Shaping a Nanobody Against an EfeO-Type Cupredoxin-Like Domain

The nanobody covers a surface made mostly of loops, with a little adjoining strand, on an EfeO-type cupredoxin-like domain-containing protein from the Bacteroidota/Chlorobiota group. Methionines lie there beside small and polar residues. All structures here are computed, and each effect on binding is a prediction, not a measurement.

Target: MTPEDGAGHGVTMQDGVQVVEITAGASGYEPGQITLQAGVPARLIFTRTTPSACLEQVMIPDFGIEATDLPMNEPVVIEFTPTEAGTFSFICGMNMQHGTLVVQS

Starting nanobody: QVQLVESGGGLVQAGGSLRLSCVVSGSISSNYIMGWYRQAPGKQRELVAAIGSNGITRYVDSVKGRFTISKDNAKKTVYLQMNSLKPEDTADYFCNLEDGYDLDYQVWGQGTQVTVSS

Folding the sequences together gives this model.
């Protein structure tokens, strides 16, 4: 049982941090779109549940997050503060699976 | 219905080269990843190199600069060029296909043995 989720998008505020759990599974990323607030620290928690070679790594190039390994069934925490509003991507290591980061001001 | 057949393994001296081939039979989707994995005796199977239908490649650090993965779409074949071989590259090498629309769908070949002697 997890703490209270954010409304409709899986984002939960915890001590001023935007926390999101993301599954890297058989159909790609779930949720596939995440909405964050600009200027607020974000904590994305990725868990890979599929043997996919692409999903073994995740990258968030627009925020300087280089390829980060996602061991099978093991939560991996990625933290950053999105400073600009816009639409950005998180992608797998071979750029064949994509998720969307929407940052609102 | 999709089958993978590896070939090209054998015995080679350290510092030598081998080229592995993996021929795909059956229909594959337009969105896929093919890869080479290896398994040495008593060890777990590990990724060596992968190539996506988009042409992007990935290598494990231990083979970077020595191994090259490539594909020939017309022949439905994926290759692994292995140069500067070391005894620690000795393993059974397996071809793998991953469907890009159902990432749990994995097809494996029977394997081809590579033995690198000092």
């Amino acid at each position: 049982m997890t703490p209270e989720d954010g409304a409709g998008h899986g984002v939960t505020m915890q001590d001023g941090v935007q926390v999101v759990e993301i599954t890297a599974g058989a159909s790609g990323y779930e949720p596939g779109q995440i909405t964050l607030q600009a200027g607020v620290p974000a904590r994305l928690i990725f868990t890979r549940t599929t043997p996919s070679a692409c999903l073994e790594q995740v990258m968030i190039p627009d925020f300087g997050i280089e390829a980060t390994d996602l061991p099978m069934n093991e939560p991996v925490v990625i933290e950053f503060t999105p400073t600009e509003a816009g639409t950005f991507s998180f992608i797998c290591g071979m750029n064949m699976q994509h998720g969307t980061l929407v940052v609102q001001s | 219905q999709v089958q993978l057949v590896e070939s090209g393994g054998g015995l080679v001296q350290a510092g030598g080269s081998l080229r592995l081939s993996c021929v795909v039979s059956g229909s594959i989707s337009s969105n896929y990843i093919m890869g080479w994995y290896r398994q040495a005796p008593g060890k777990q199977r590990e990724l060596v190199a992968a190539i996506g239908s988009n042409g992007i490649t990935r290598y494990v650090d231990s083979v970077k600069g020595r191994f090259t993965i490539s594909k020939d779409n017309a022949k439905k074949t994926v290759y692994l060029q292995m140069n500067s071989l070391k005894p620690e590259d000795t393993a059974d090498y397996f071809c793998n296909l991953e469907d890009g629309y159902d990432l749990d769908y994995q097809v494996w070949g029977q394997g081809t043995q590579v033995t690198v002697s000092s």

Numbering runs sequentially along each chain, without an antibody scheme. Residues belong to the nanobody unless marked as the target's. At the start, CDR1 and CDR2 gather around target M94 and M96, R58 forms a salt bridge with target E56, and CDR3 reaches target A26, T50 to A53, and Q97. Each step alters the running best, initially this design, and is compared with it.

1. With Y32E, I33A, G52R and E98R, predicted binding is far weaker. No reliable pose emerges, so the new contacts are unknown. Alanine offers little to replace I33 against target C54, M94 and M96, and arginine reverses the charge that faced target S52. Any of the swaps could be responsible.

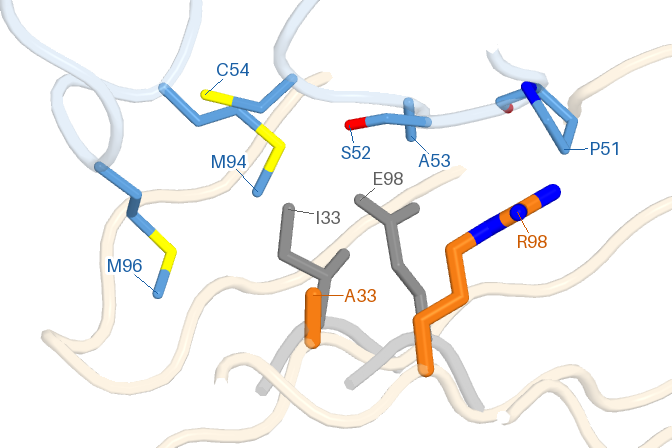
E98R and I33A laid onto the earlier pose near target S52, C54, M94 and M96, with old side chains gray, new ones orange and target residues blue. Throughout, dashed lines are the polar contacts of just the one model drawn; the discussion ignores those that don't recur across predictions.

2. N31W, G52F, E98Q and D104Q bring a large predicted loss, again without a dependable pose. Amides replace the acids that hydrogen-bonded to target S52 and T50. Rings also arrive beside target M96, where crowding is possible but unproven.

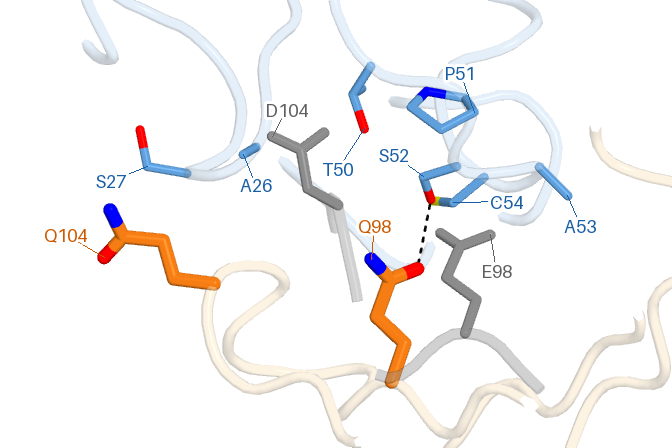
E98Q and D104Q near target A26, T50, S52 and A53.

3. G100Q is predicted to bind more tightly. In CDR3, glycine offered only a backbone hydrogen bond to target Q97. Glutamine keeps it, rests against target M96 and bonds to Q97 through its amide, apparently outweighing a lost contact between Q106 and target P51. This becomes the running best.

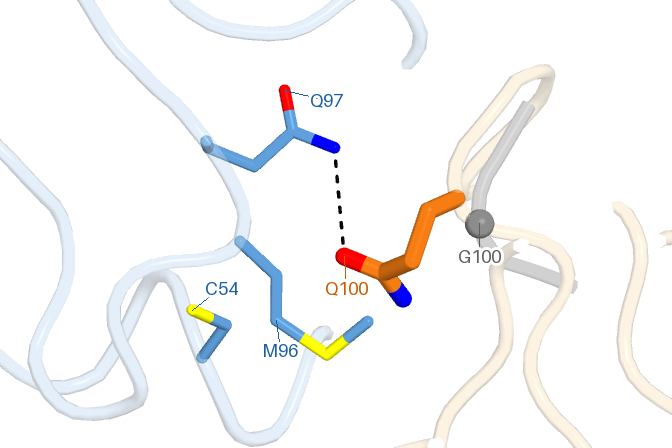
G100Q near target M96 and Q97.

4. G52Y with L103F comes out far behind in the prediction, and the pose is uncertain. L103 nestled among target A26, T50, S52, L55 and Q97, while G52 skimmed target M94 and M96. A rigid ring may be too bulky in either place.

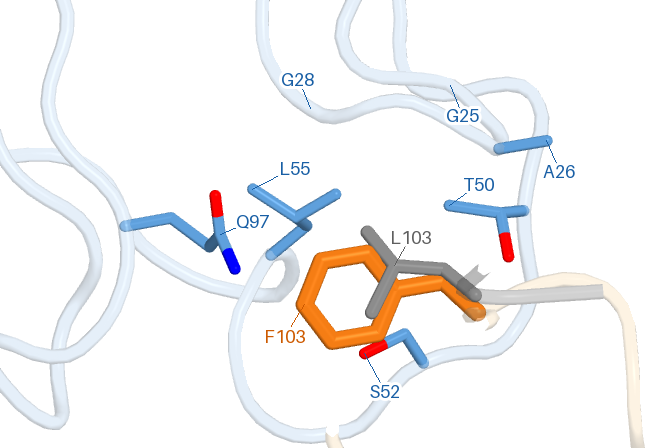
L103F near target A26, T50, S52 and L55.

5. G52A and I56R, both in CDR2, are predicted to bind worse. Alanine gains contact with target M96, and arginine still lies against target M94. The contacts do not explain the loss, though a charge may suit methionine less well than isoleucine does.

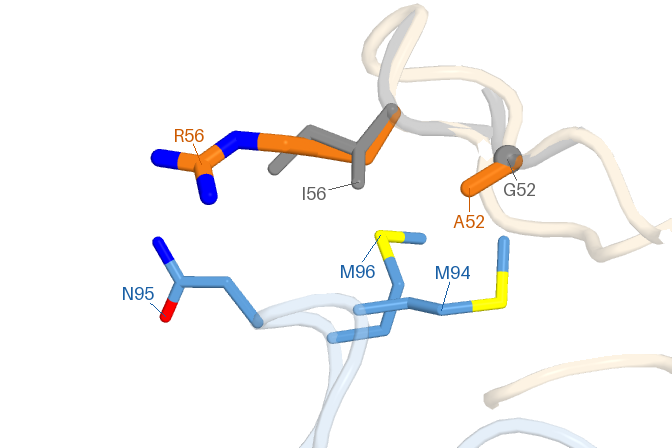
I56R and G52A near target M94 and M96.

6. D104E leaves predicted binding about the same. The longer CDR3 acid still touches target A26 but gives up the hydrogen bond to target T50, suggesting that this bond is dispensable. D104 stays.

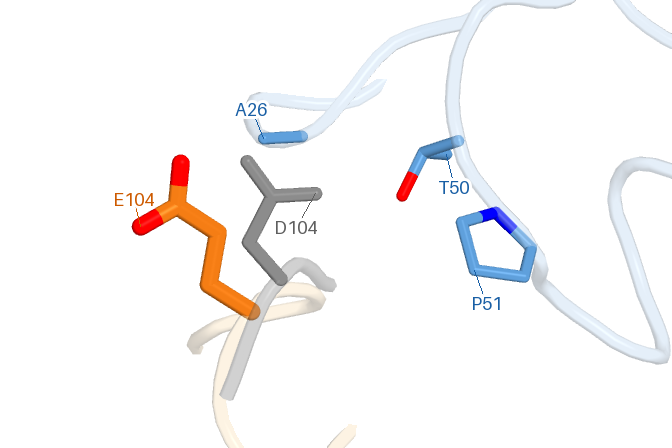
D104E near target A26 and T50.

7. For G52K, N54D, I56A and R58H, predicted binding is much weaker. The pose shifts, taking I33 off target C54 and M94. K52 meets target M96, but D54 loses asparagine's bond to the target M94 backbone, and A56 no longer covers M94. H58 bonds to that backbone while forfeiting the salt bridge to target E56. New framework contacts from Y37 and L47 evidently do not compensate.

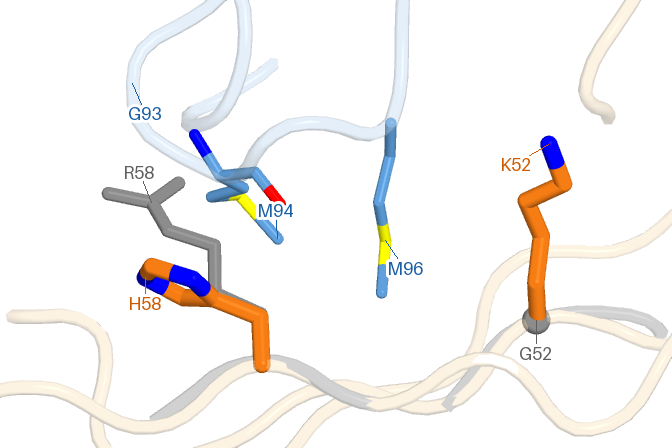
R58H and G52K near target M94 and M96, with the old binder laid onto the new pose.

8. D102N with Q106H yields a predicted gain. Position 102 only grazes target A26, before and after. At the end of CDR3, histidine turns a glancing contact into packing against target P51 and a hydrogen bond to its backbone. That makes H106 the likelier contributor, although removing a charge at 102 could also matter. Both swaps join the running best.

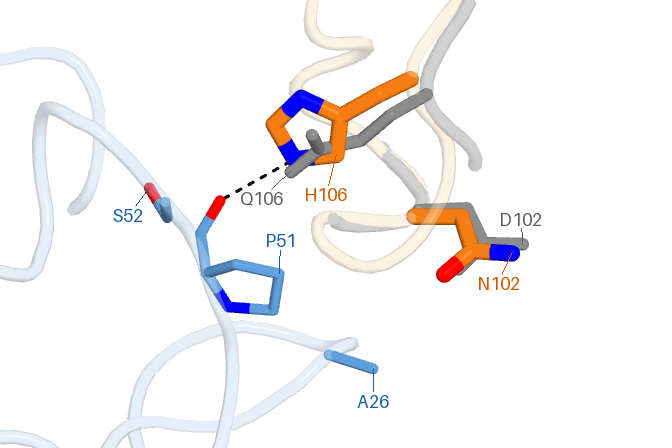
Q106H and D102N near target A26, P51 and S52.

9. S30D makes no appreciable difference to predicted binding. Neither residue at this CDR1 position keeps in touch with the target, so the added charge has no evident partner. S30 stays.

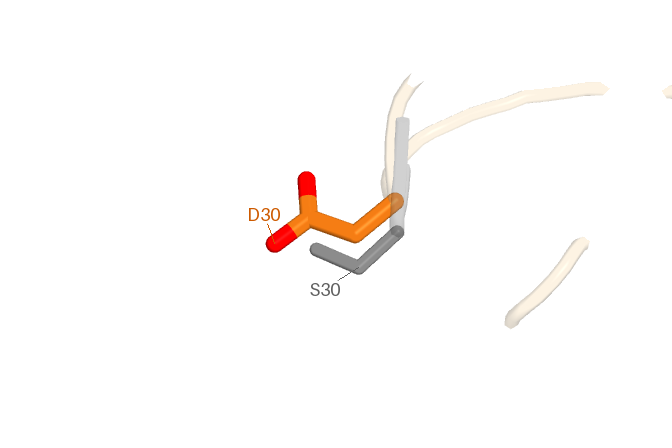
S30D, with no target residue close enough to draw.

10. I33E, N54D, I56V and L103Y together are predicted to bind far worse, and the model cannot place the nanobody with confidence. Acids replace side chains that lay against target M96, and tyrosine must fit leucine's space beside target L55. Burying charge and crowding are both plausible causes.

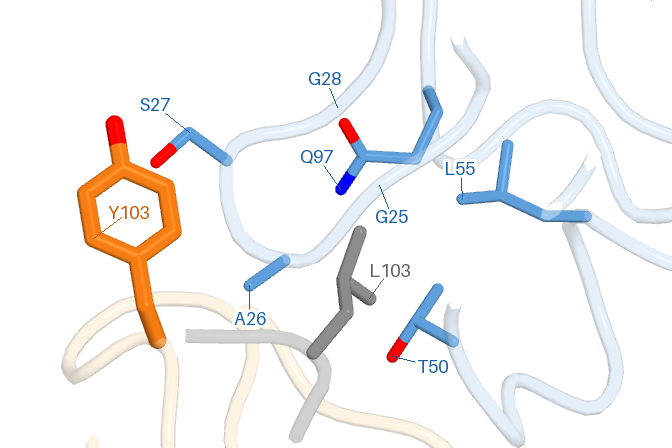
L103Y laid onto the earlier pose near target A26, T50 and L55.

11. N54D with Q100G comes out behind in the prediction. Glycine surrenders the side-chain contacts gained in step 3. Aspartate, lacking asparagine's donor group, loses the bond to the target M94 backbone and only brushes target M96. The reversion could account for the loss, so the cost of N54D remains unclear.

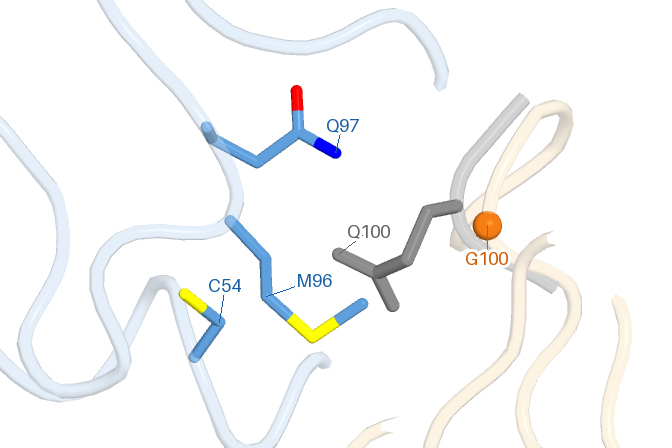
Q100G near target M96 and Q97.

12. I33V and E98I produce a large predicted loss. The shorter valine retains target M94 but loses target C54 and M96. Isoleucine cannot reproduce glutamate's hydrogen bonds to target S52 and the A53 backbone. R58 also lets go of that backbone, so nonpolar and polar contacts suffer together.

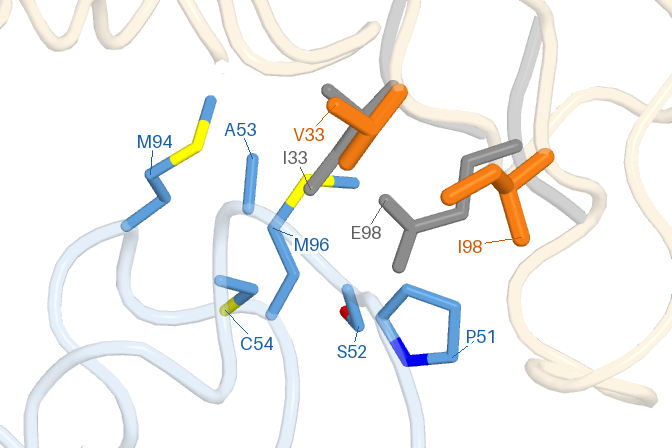
I33V and E98I near target S52, A53, C54, M94 and M96.

13. Y32S, I51T, N54R and E98D are predicted to bind much more weakly. Positions 32 and 51 remain marginal, and D98 preserves glutamate's contacts. R54, however, loses hold of target M94 and M96. R58 and H106 lose their bonds to the target backbone, while R58 gains one to target Q57 and Q100 to target S52. N54R is a suspect, but the shorter acid might also strain CDR3.

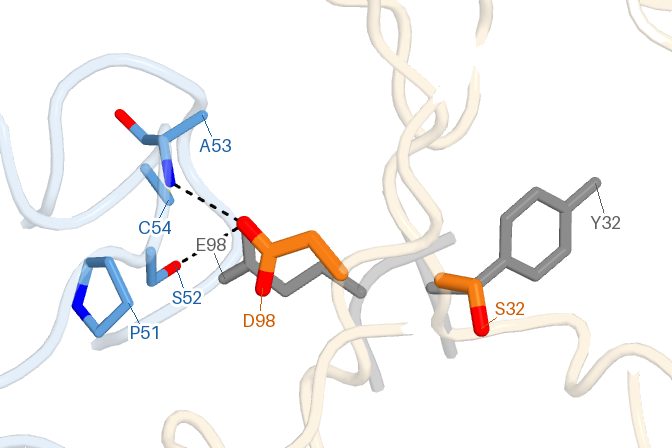
E98D and Y32S, with target P51, S52, A53 and C54.

14. With I33V, N54R, Q100N and L103M, the design falls far behind in the prediction. Methionine keeps leucine's contacts and adds target S27, while N100 trades the side-chain bond to target Q97 for one to the target M96 backbone. V33 misses target C54, and R54 again finds no lasting partner. These recurring losses point toward I33 and N54 without isolating either.

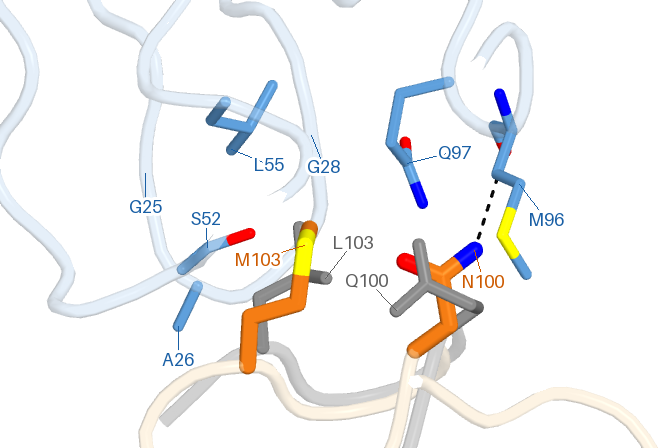
L103M and Q100N near target A26, L55, M96 and Q97.

15. N31R leaves predicted binding essentially level. Asparagine scarcely reached target M96, whereas arginine hydrogen-bonds to its backbone. Ordering a long, flexible side chain may cost as much as the bond returns. The swap is not kept here.

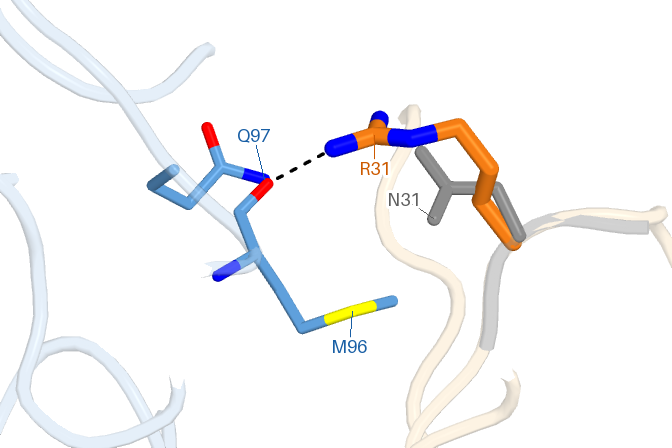
N31R near target M96 and Q97.

16. I56V with Y105N is about even in the prediction. Valine still supplies a nonpolar surface for target M94, and position 105 has no lasting target contact in either form. The running best is unchanged.

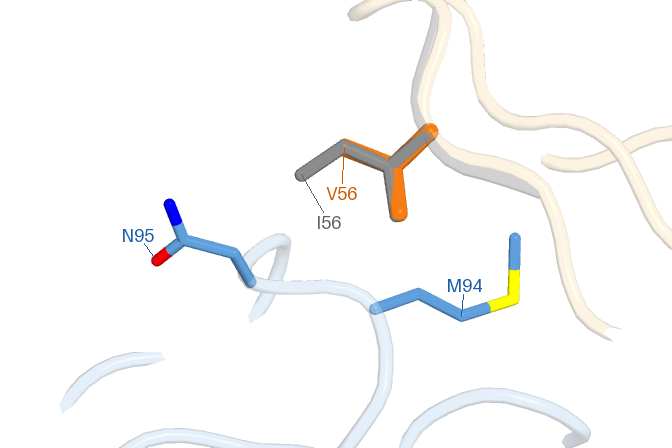
I56V near target M94 and N95.

17. Q100I is predicted to bind more weakly. Isoleucine keeps the contact with target M96 and the backbone bond to target Q97, but has no amide for a side-chain bond. R58 also loses its bond to target A53. Since glycine likewise trails glutamine, this position appears to favor reach combined with a polar tip.

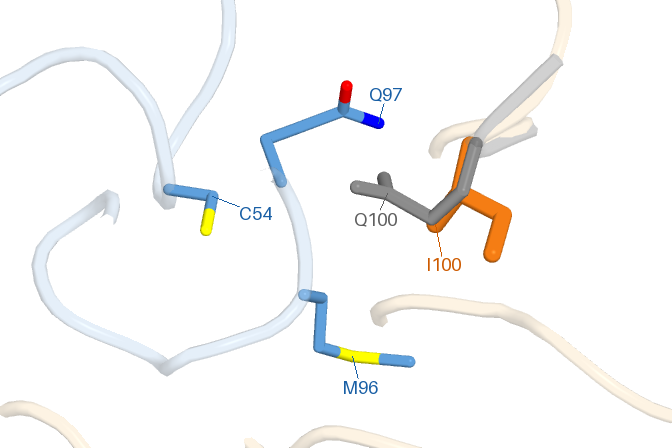
Q100I near target M96 and Q97.

18. N31R, G55D, I56V and L103S come out ahead in the prediction. R31 bonds to the target M96 backbone, V56 covers target M94, and D55 makes no lasting contact. Serine gives up leucine's packing but keeps its backbone bonds, adding hydroxyl bonds to target T50 and the A26 backbone. I33 also gains target A53. Because N31R and I56V appeared in neutral steps, L103S is a plausible source of the gain, though G55D or the combination may contribute. All four enter the running best.

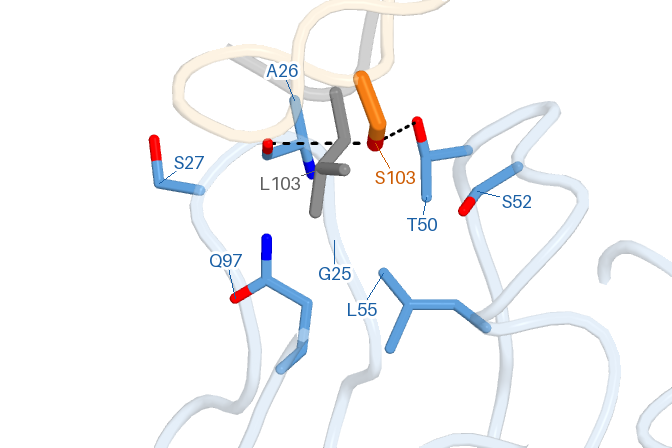
L103S near target A26, T50, S52 and L55.

19. Y32D with S103Q makes predicted binding far weaker. Glutamine recovers leucine-like packing but loses the bonds to target T50 and the hydroxyl's bond to target A26. D32, like tyrosine, only skims target M96, yet neighboring R31 loses its bond there, and I33 and R58 release target A53. Either swap could have unsettled the interface.

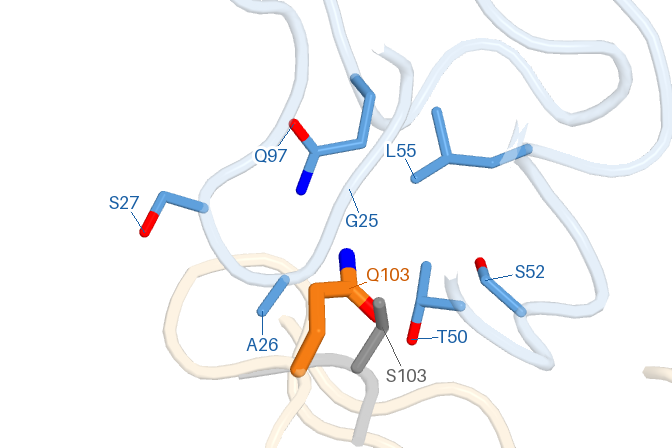
S103Q near target A26, T50, S52 and L55.

The best design overall comes from step 18 and carries N31R, G55D, I56V, G100Q, D102N, L103S and Q106H. Its modelled interface is confident, and it is predicted to bind far better than the start.

Final nanobody: QVQLVESGGGLVQAGGSLRLSCVVSGSISSRYIMGWYRQAPGKQRELVAAIGSNDVTRYVDSVKGRFTISKDNAKKTVYLQMNSLKPEDTADYFCNLEDQYNSDYHVWGQGTQVTVSS

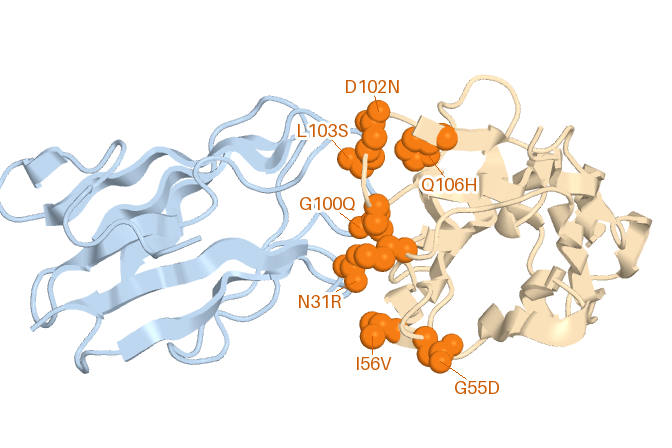
The final complex, with the target pale blue, the nanobody pale orange and side chains that differ from the start as orange spheres.

For this target, the predictions favor nonpolar cover for its methionines, surrounded by hydrogen bonds, many to its backbone. I33, A50 and isoleucine or valine at 56 supply the cover. N54 offers a compact donor to the target M94 backbone, R58 a positive charge for target E56, and E98 an acceptor for target S52 and A53. Glutamine at 100, spanning target M96 and Q97, is the only gain isolated by a single swap, although its side-chain bond is absent from the final model. The favored combinations also place a small hydroxyl at 103, between target A26 and T50, and histidine at 106 against target P51.

The predictions disfavor glycine or isoleucine at 100. With less certainty, since these swaps came in groups, they argue against enlarging G52, shrinking I33, charging position 54, replacing E98 or R58, and putting an aromatic ring or glutamine at 103.